Q: How does a small protein hold on to a site where greasy side chains lie among charged ones, spread over long helices and an exposed strand edge? The target is prefoldin subunit 5, and the binder is a 91-residue miniprotein.

The target sequence is: MAQSINITELNLPQLEMLKNQLDQEVEFLSTSIAQLKVVQTKYVEAKDCLNVLNKSNEGKELLVPLTSSMYVPGKLHDVEHVLIDVGTGYYVEKTAEDAKDFFKRKIDFLTKQMEKIQPALQEKHAMKQAVMEMMSQKIQQLTALGAAQATAKA

The starting binder is: GEMSLEELIDELLGGPAHRRLMREIREILAYRSYVHVYVYPVPSEDGSDVPDIIPIRVVEEAPVGEPEEVVERRMERAIRRVAERVARARQ

Structure prediction before any mutation:
């Protein structure tokens, strides 16, 4: 009810401004989904990396590159160090388990944002189509009126 | 009174809820997350000839426009400080 302004009440200049705004928003929402998926993929990969490097792997020998052509053995140790920037440039140390929870929360948050964006994108696209249809109808009405006036003068 | 064209368009687009969604998206996308894993060899605790390998993982968020090389250098400095602290504690 509070948002029940009917697009049929808009004139052609108003409809064109609304269409232009909708064009911009459809493009922004579409691009945003792609960008959020890229960010989410990086968090998924980081979380998976924590599962590979865990306490059950401590003591395992690895080959560590010393140069591009020379490797030396080393033992995996102290796998719990994760540094997270808390948004101020200061790093907080966390255990691997706490870091997995951090990544899980970030992944879940991004999923929820994309779930909000998808229906908003569909809604704005549908509204843009309705606005374009209304513009077409108003142009047709003006053309028919002009033709009727010309015929009456003749 | 009277609504400006901008206000009318805002109401047709969904008003406060719409503005909140758009703001939330822009805030998320203003920053990029960088994730880096560094492995650092340190002297063995048990005195063996085989060094210990300390994995240090860093998660950093930086403004989108910041070059990746700059962010990586900043992360490497933070990692080195931790690795040197761990190595010193083994002396």

A: It has to cover the nonpolar patches while leaving polar groups a partner or access to water. All structures and outcomes here are computed predictions, untested by experiment. Each mutant is compared with the baseline, the best design so far.

Q: How does editing Arg74 to Ala, in the binder's third helix, change binding?

A: It sharply erodes predicted binding. Arg74 only grazes target Tyr91, yet the mutant has no reliably placed complex. So light a contact doesn't explain the loss.

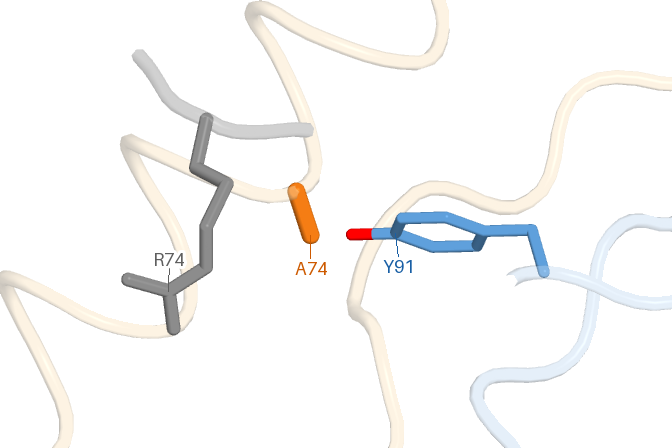
Arg74 to Ala, overlaid on the baseline pose, with the old side chain gray, the new one orange and target Tyr91 blue. In every panel, a dashed line is a polar contact in that particular model; the text goes by what most predictions agree on, which may be fewer bonds.

Q: Is Leu29 to Ser, in the binder's second helix, likely to improve, impair or maintain binding?

A: It is predicted to impair it badly. Leu29 rests against target Ser32, Gln35 and Leu36, and with serine no convincing bound arrangement emerges. A small polar group probably leaves that patch uncovered.

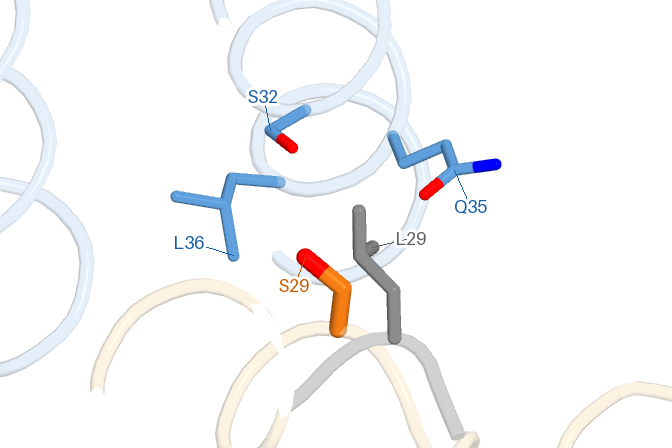
Leu29 to Ser, with target Ser32, Gln35 and Leu36.

Q: Does Ile28 to Phe, next door, make the association less stable?

A: Yes, the modelled association weakens. Ile28 touches target Phe109 and Gln113; the ring keeps Phe109 and trades Gln113 for Leu36 and Leu110. Binder Glu24 also loses its salt bridge to target Lys116, so the extra bulk may shift the helix.

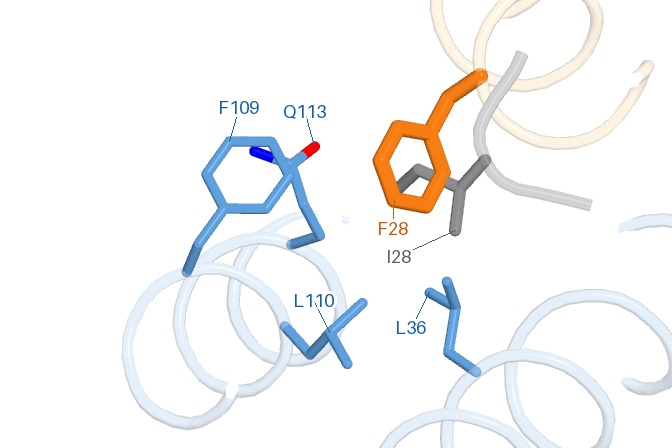
Ile28 to Phe, with target Leu36, Phe109, Leu110 and Gln113.

Q: Would Leu21 to Glu, in the same helix, hurt how the binder sticks?

A: Yes, it's predicted to hurt a lot. Leu21 lies along target Lys116. Glutamate could in principle pair with that lysine, but the binder's placement becomes uncertain, suggesting that nonpolar contact with the lysine's carbon chain matters more.

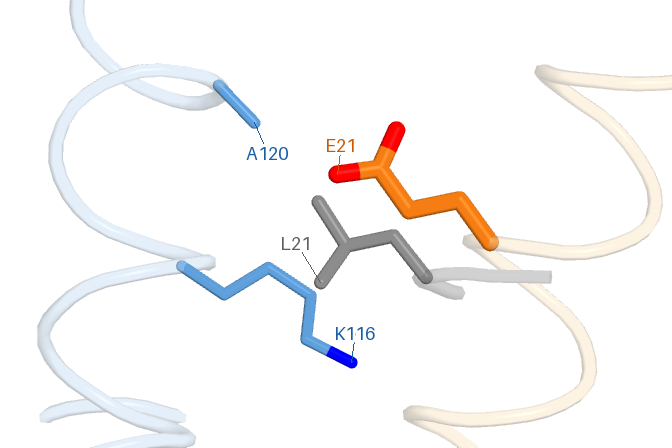
Leu21 to Glu, with target Lys116 and Ala120.

Q: What does Leu13 to Lys, in the binder's first helix, do to binding?

A: It erodes predicted binding. Leu13 contacts target Leu22 and Lys124, and its backbone hydrogen-bonds to Lys124. The new lysine merely brushes target Gln21 and Glu25, while binder Leu12 takes over the old contacts. A positive charge near Lys124 may push the helix out of position.

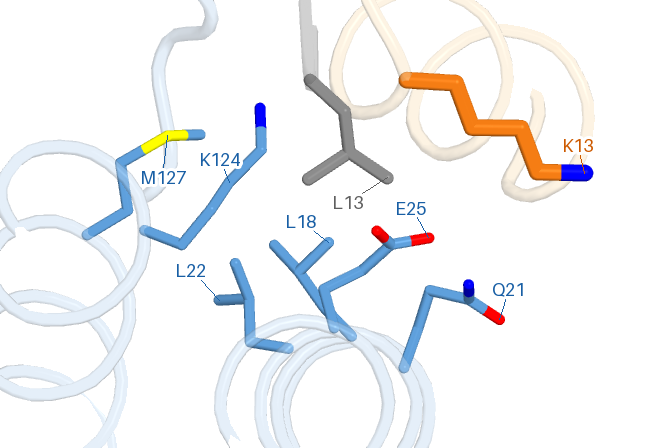
Leu13 to Lys, with target Gln21, Leu22, Glu25 and Lys124.

Q: What is your estimate for Val50 to Asn, in a binder loop?

A: It is expected to impair binding severely. Val50 nestles against target Glu61, Pro73, Gly74 and Lys75, whereas the mutant finds no dependable fit. A polar amide may be costly to tuck in there.

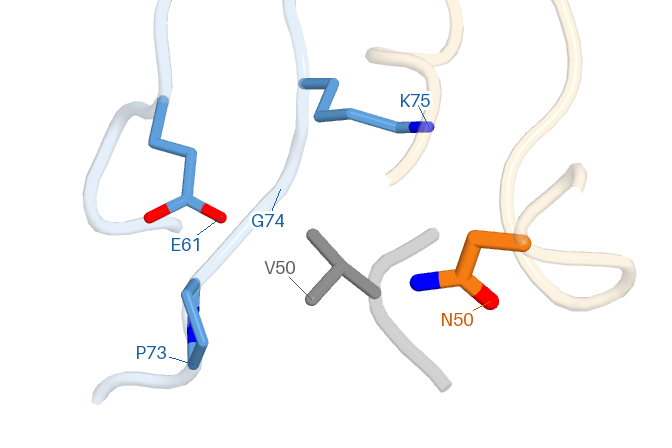
Val50 to Asn, overlaid on the baseline pose, with target Glu61, Pro73, Gly74 and Lys75.

Q: Does Glu11 to Ser, in the binder's first helix, destabilize the complex?

A: No, it is predicted to become more stable, and this mutant becomes the baseline. Glu11 leans on target Ile5, while serine makes no lasting contact. Removing a charge beside a greasy residue may help, though contacts also shift farther off, where binder Val39 now meets target Val64.

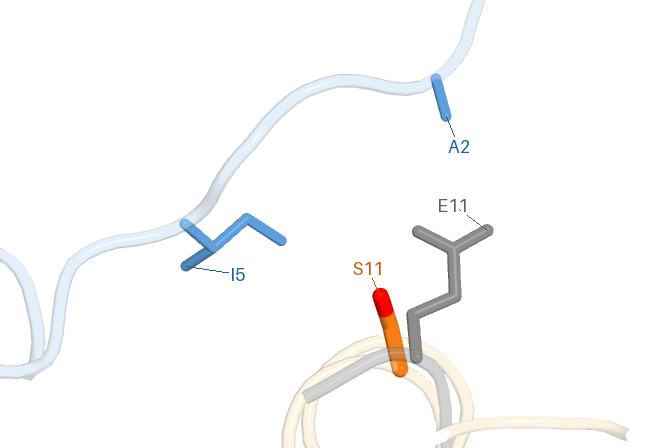
Glu11 to Ser, with target Ala2 and Ile5.

Q: Would Ile54 to Leu, in the binder's second strand, hurt?

A: Yes, it's predicted to hurt. The side chain's contact moves from target Asp78 to His77, and binder Arg57 loses its hydrogen bond to the backbone of target Leu53. Leucine lacks the beta branching that favors strands, which may loosen this one.

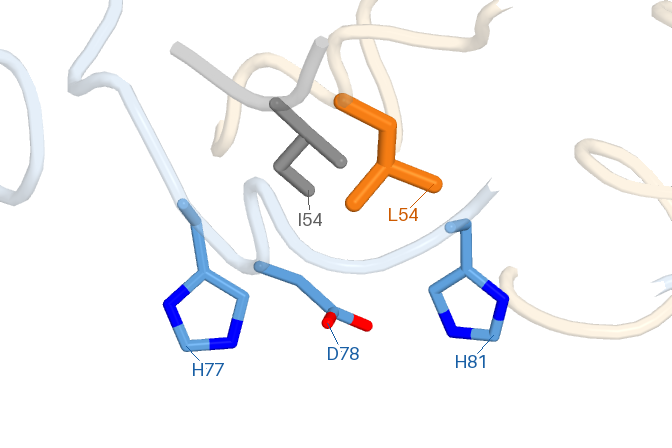
Ile54 to Leu, with target His77, Asp78 and His81.

Q: How does Ile28 to Leu, in the binder's second helix, change binding?

A: It greatly erodes computed binding. Both side chains touch target Leu36, Phe109 and Gln113, so the local contacts don't explain it, although others drop out, including binder Met22 against target Leu29. Since phenylalanine also does worse, isoleucine's exact shape seems to matter.

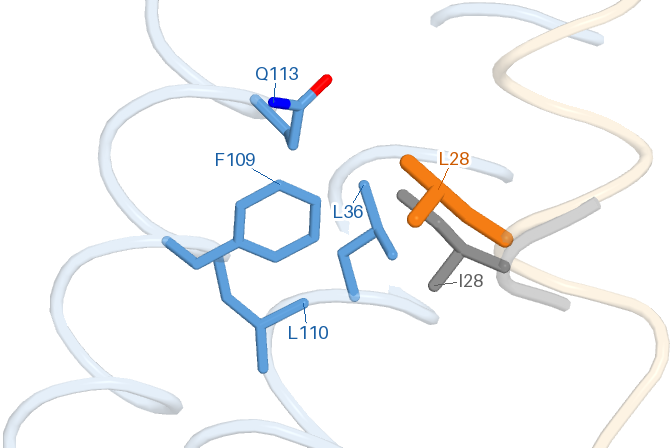
Ile28 to Leu, with target Leu36, Phe109, Leu110 and Gln113.

Q: Should Arg26 to Trp, in that helix, improve, impair or maintain binding?

A: The prediction is a large impairment. Arg26 lies against target Phe28, and with tryptophan no well-defined complex appears. The rigid ring may not fit where a flexible chain does.

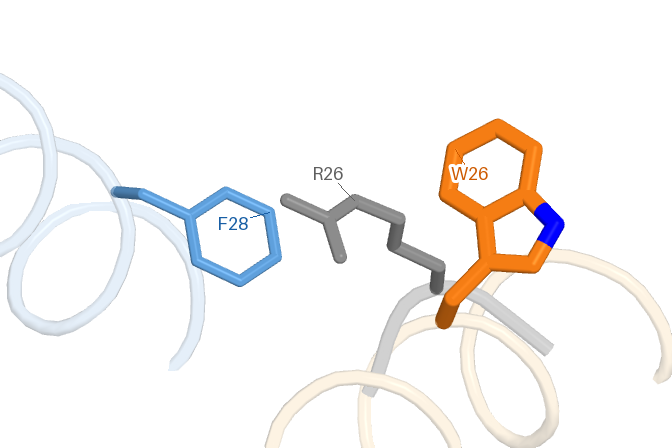
Arg26 to Trp, with target Phe28.

Q: Does Ser33 to Val, in the binder's first strand, make the association less stable?

A: No, the modelled association is more stable, and the edit joins Ser11 in the baseline. Ser33 hydrogen-bonds to target Tyr43 and, through the backbone, to Lys42. Valine gives up those bonds and sits against both residues. Its nonpolar surface and preference for strands plausibly outweigh the loss.

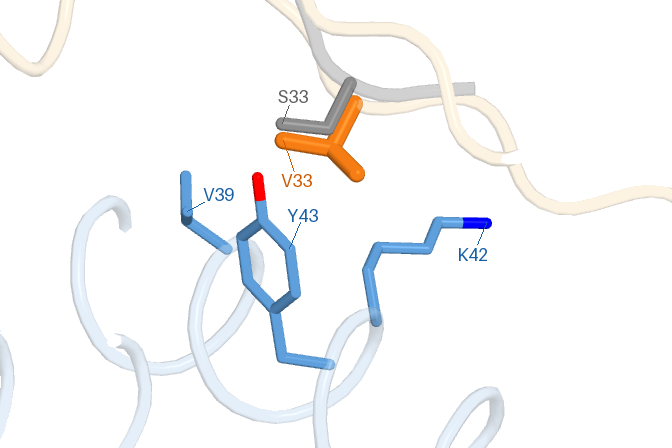
Ser33 to Val, with target Val39, Lys42 and Tyr43.

Q: Would Asp52 to Glu, in the binder's second strand, hurt its grip?

A: No real effect is expected, so Asp52 stays. Either acid touches target His77, and the extra length seems to add nothing.

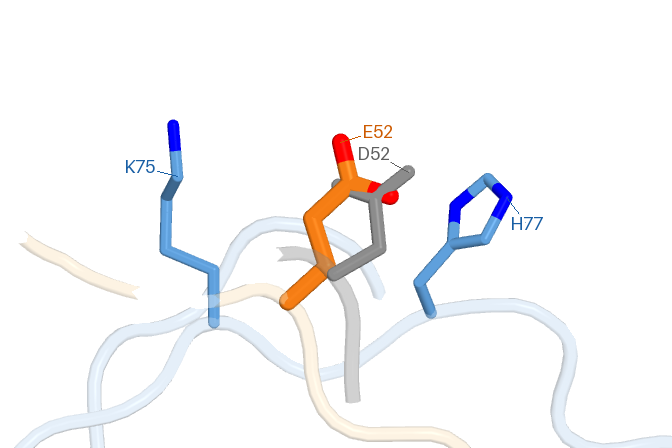
Asp52 to Glu, with target Lys75 and His77.

Q: What does Arg57 to Leu, farther along that strand, do to binding?

A: It boosts predicted binding and enters the baseline. Arg57 touches target Cys49, Leu50 and Val82 and hydrogen-bonds to the backbone of Leu53 and Val79. Leucine loses those bonds and Cys49, keeps Leu50 and Val82, and reaches Phe103. Backbone pairing with target His81 and Leu83 persists. This largely greasy pocket probably prefers an uncharged occupant.

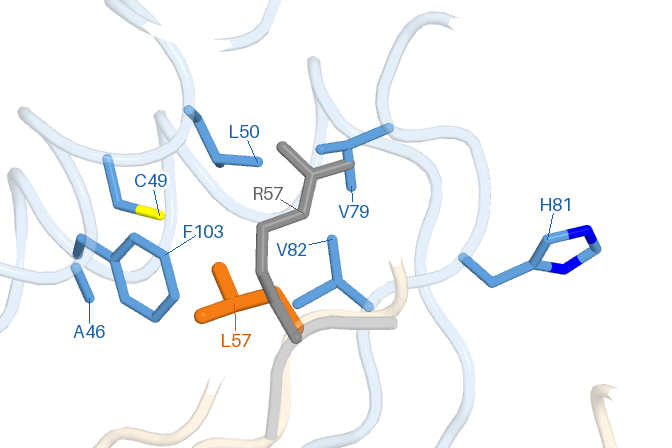
Arg57 to Leu, with target Cys49, Leu50, Val79, Val82 and Phe103.

Q: What do you expect from Met22 to Arg, in the binder's second helix?

A: Predicted binding is maintained, and the baseline keeps methionine. Met22 covers target Glu25, Phe28 and Leu29. Arginine lets go of Leu29 but forms a salt bridge with Glu25, perhaps an even trade.

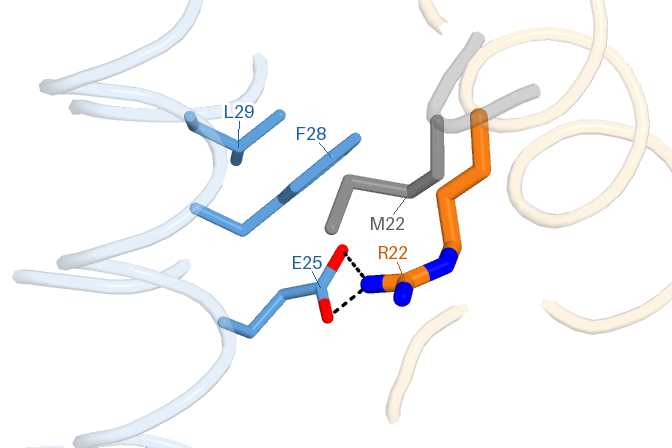
Met22 to Arg, with target Glu25, Phe28 and Leu29.

Q: Does Leu8 to Glu, in the binder's first helix, destabilize the complex?

A: No, computed stability is about the same, and Leu8 stays. Leucine rests on target Ile5 and Leu10, while glutamate only skims them and Gln14. That contact near the target's N-terminus appears to contribute little.

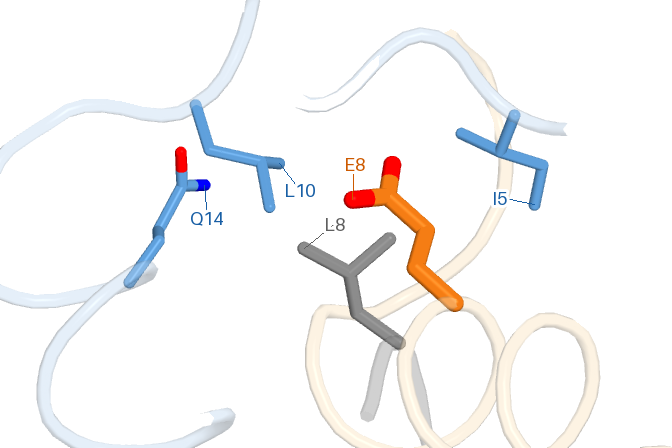
Leu8 to Glu, with target Ile5, Leu10 and Gln14.

Q: Would Asp46 to Asn, in a binder loop, hurt?

A: No, the prediction shows no real effect, and the baseline is unchanged. Asp46 forms a salt bridge with target Lys75, whereas asparagine has no steady partner. Water may compete well enough to make that ion pair worth little.

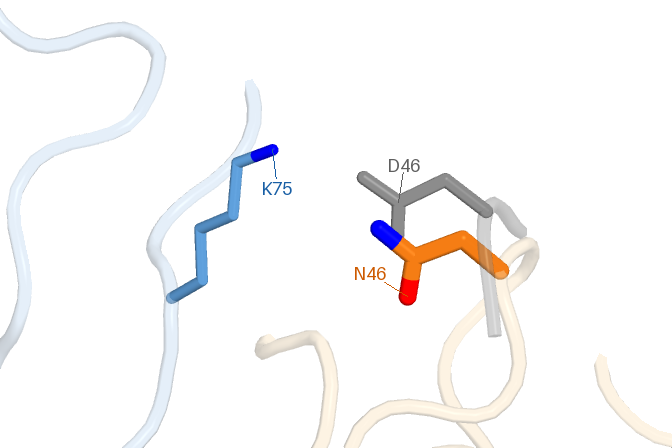
Asp46 to Asn, with target Lys75.

Q: How does Leu13 to Ile, in the binder's first helix, change binding?

A: It leaves predicted binding as is, so Leu13 remains. Isoleucine keeps the contacts with target Gln21, Leu22 and Lys124, including the backbone hydrogen bond, and adds Leu18 and Glu25. Given the lysine result, nonpolar character seems more important here than shape.

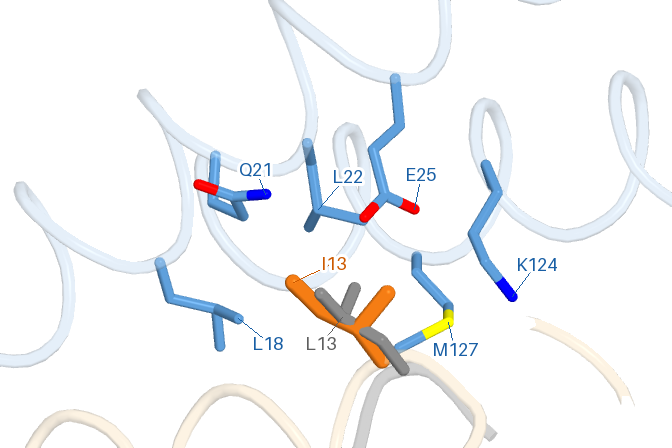
Leu13 to Ile, with target Leu18, Gln21, Leu22, Glu25 and Lys124.

Q: Is Ile54 to Val, in the binder's second strand, likely to improve, impair or maintain binding?

A: It is expected to maintain it, and Ile54 stays. In this baseline isoleucine touches target His77, while valine just grazes His81. That valine is tolerated and leucine isn't fits a need for beta branching.

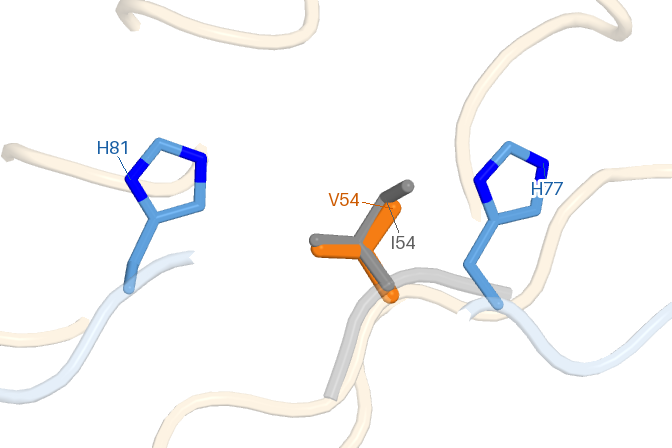
Ile54 to Val, with target His77 and His81.

Q: Which design comes out best overall?

A: The one carrying Glu11 to Ser, Ser33 to Val and Arg57 to Leu. It is predicted to bind far better than the start, with a confidently modelled interface.

Its sequence is: GEMSLEELIDSLLGGPAHRRLMREIREILAYRVYVHVYVYPVPSEDGSDVPDIIPILVVEEAPVGEPEEVVERRMERAIRRVAERVARARQ

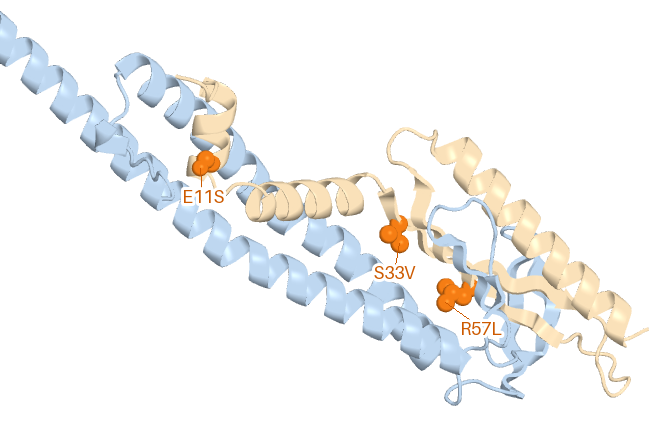
The whole final complex, with the target pale blue, the binder pale orange and the side chains that differ from the start as orange spheres.

Q: So what does this target want from a binder?

A: The predictions favor a strand that pairs with the target's backbone at Lys75, His77, His81, Leu83 and Asp85, supported by nonpolar side chains. On the binder, that means leucine at 57, valine at 33 and 50, and a beta-branched residue at 54. Against the target's helices, they favor leucine at binder positions 21 and 29, isoleucine at 28, and either at 13. Serine does better than glutamate at 11, and the arginines at 26 and 74 are worth keeping, although each is compared with only one alternative.

Binder positions 8, 22, 46 and 52 look more forgiving, and gaining or losing a salt bridge at 22 or 46 changes little. The predictions argue against charged or polar replacements at 13, 21, 29 and 50, large rings at 26 and 28, and treating leucine as interchangeable with isoleucine at 28 or 54.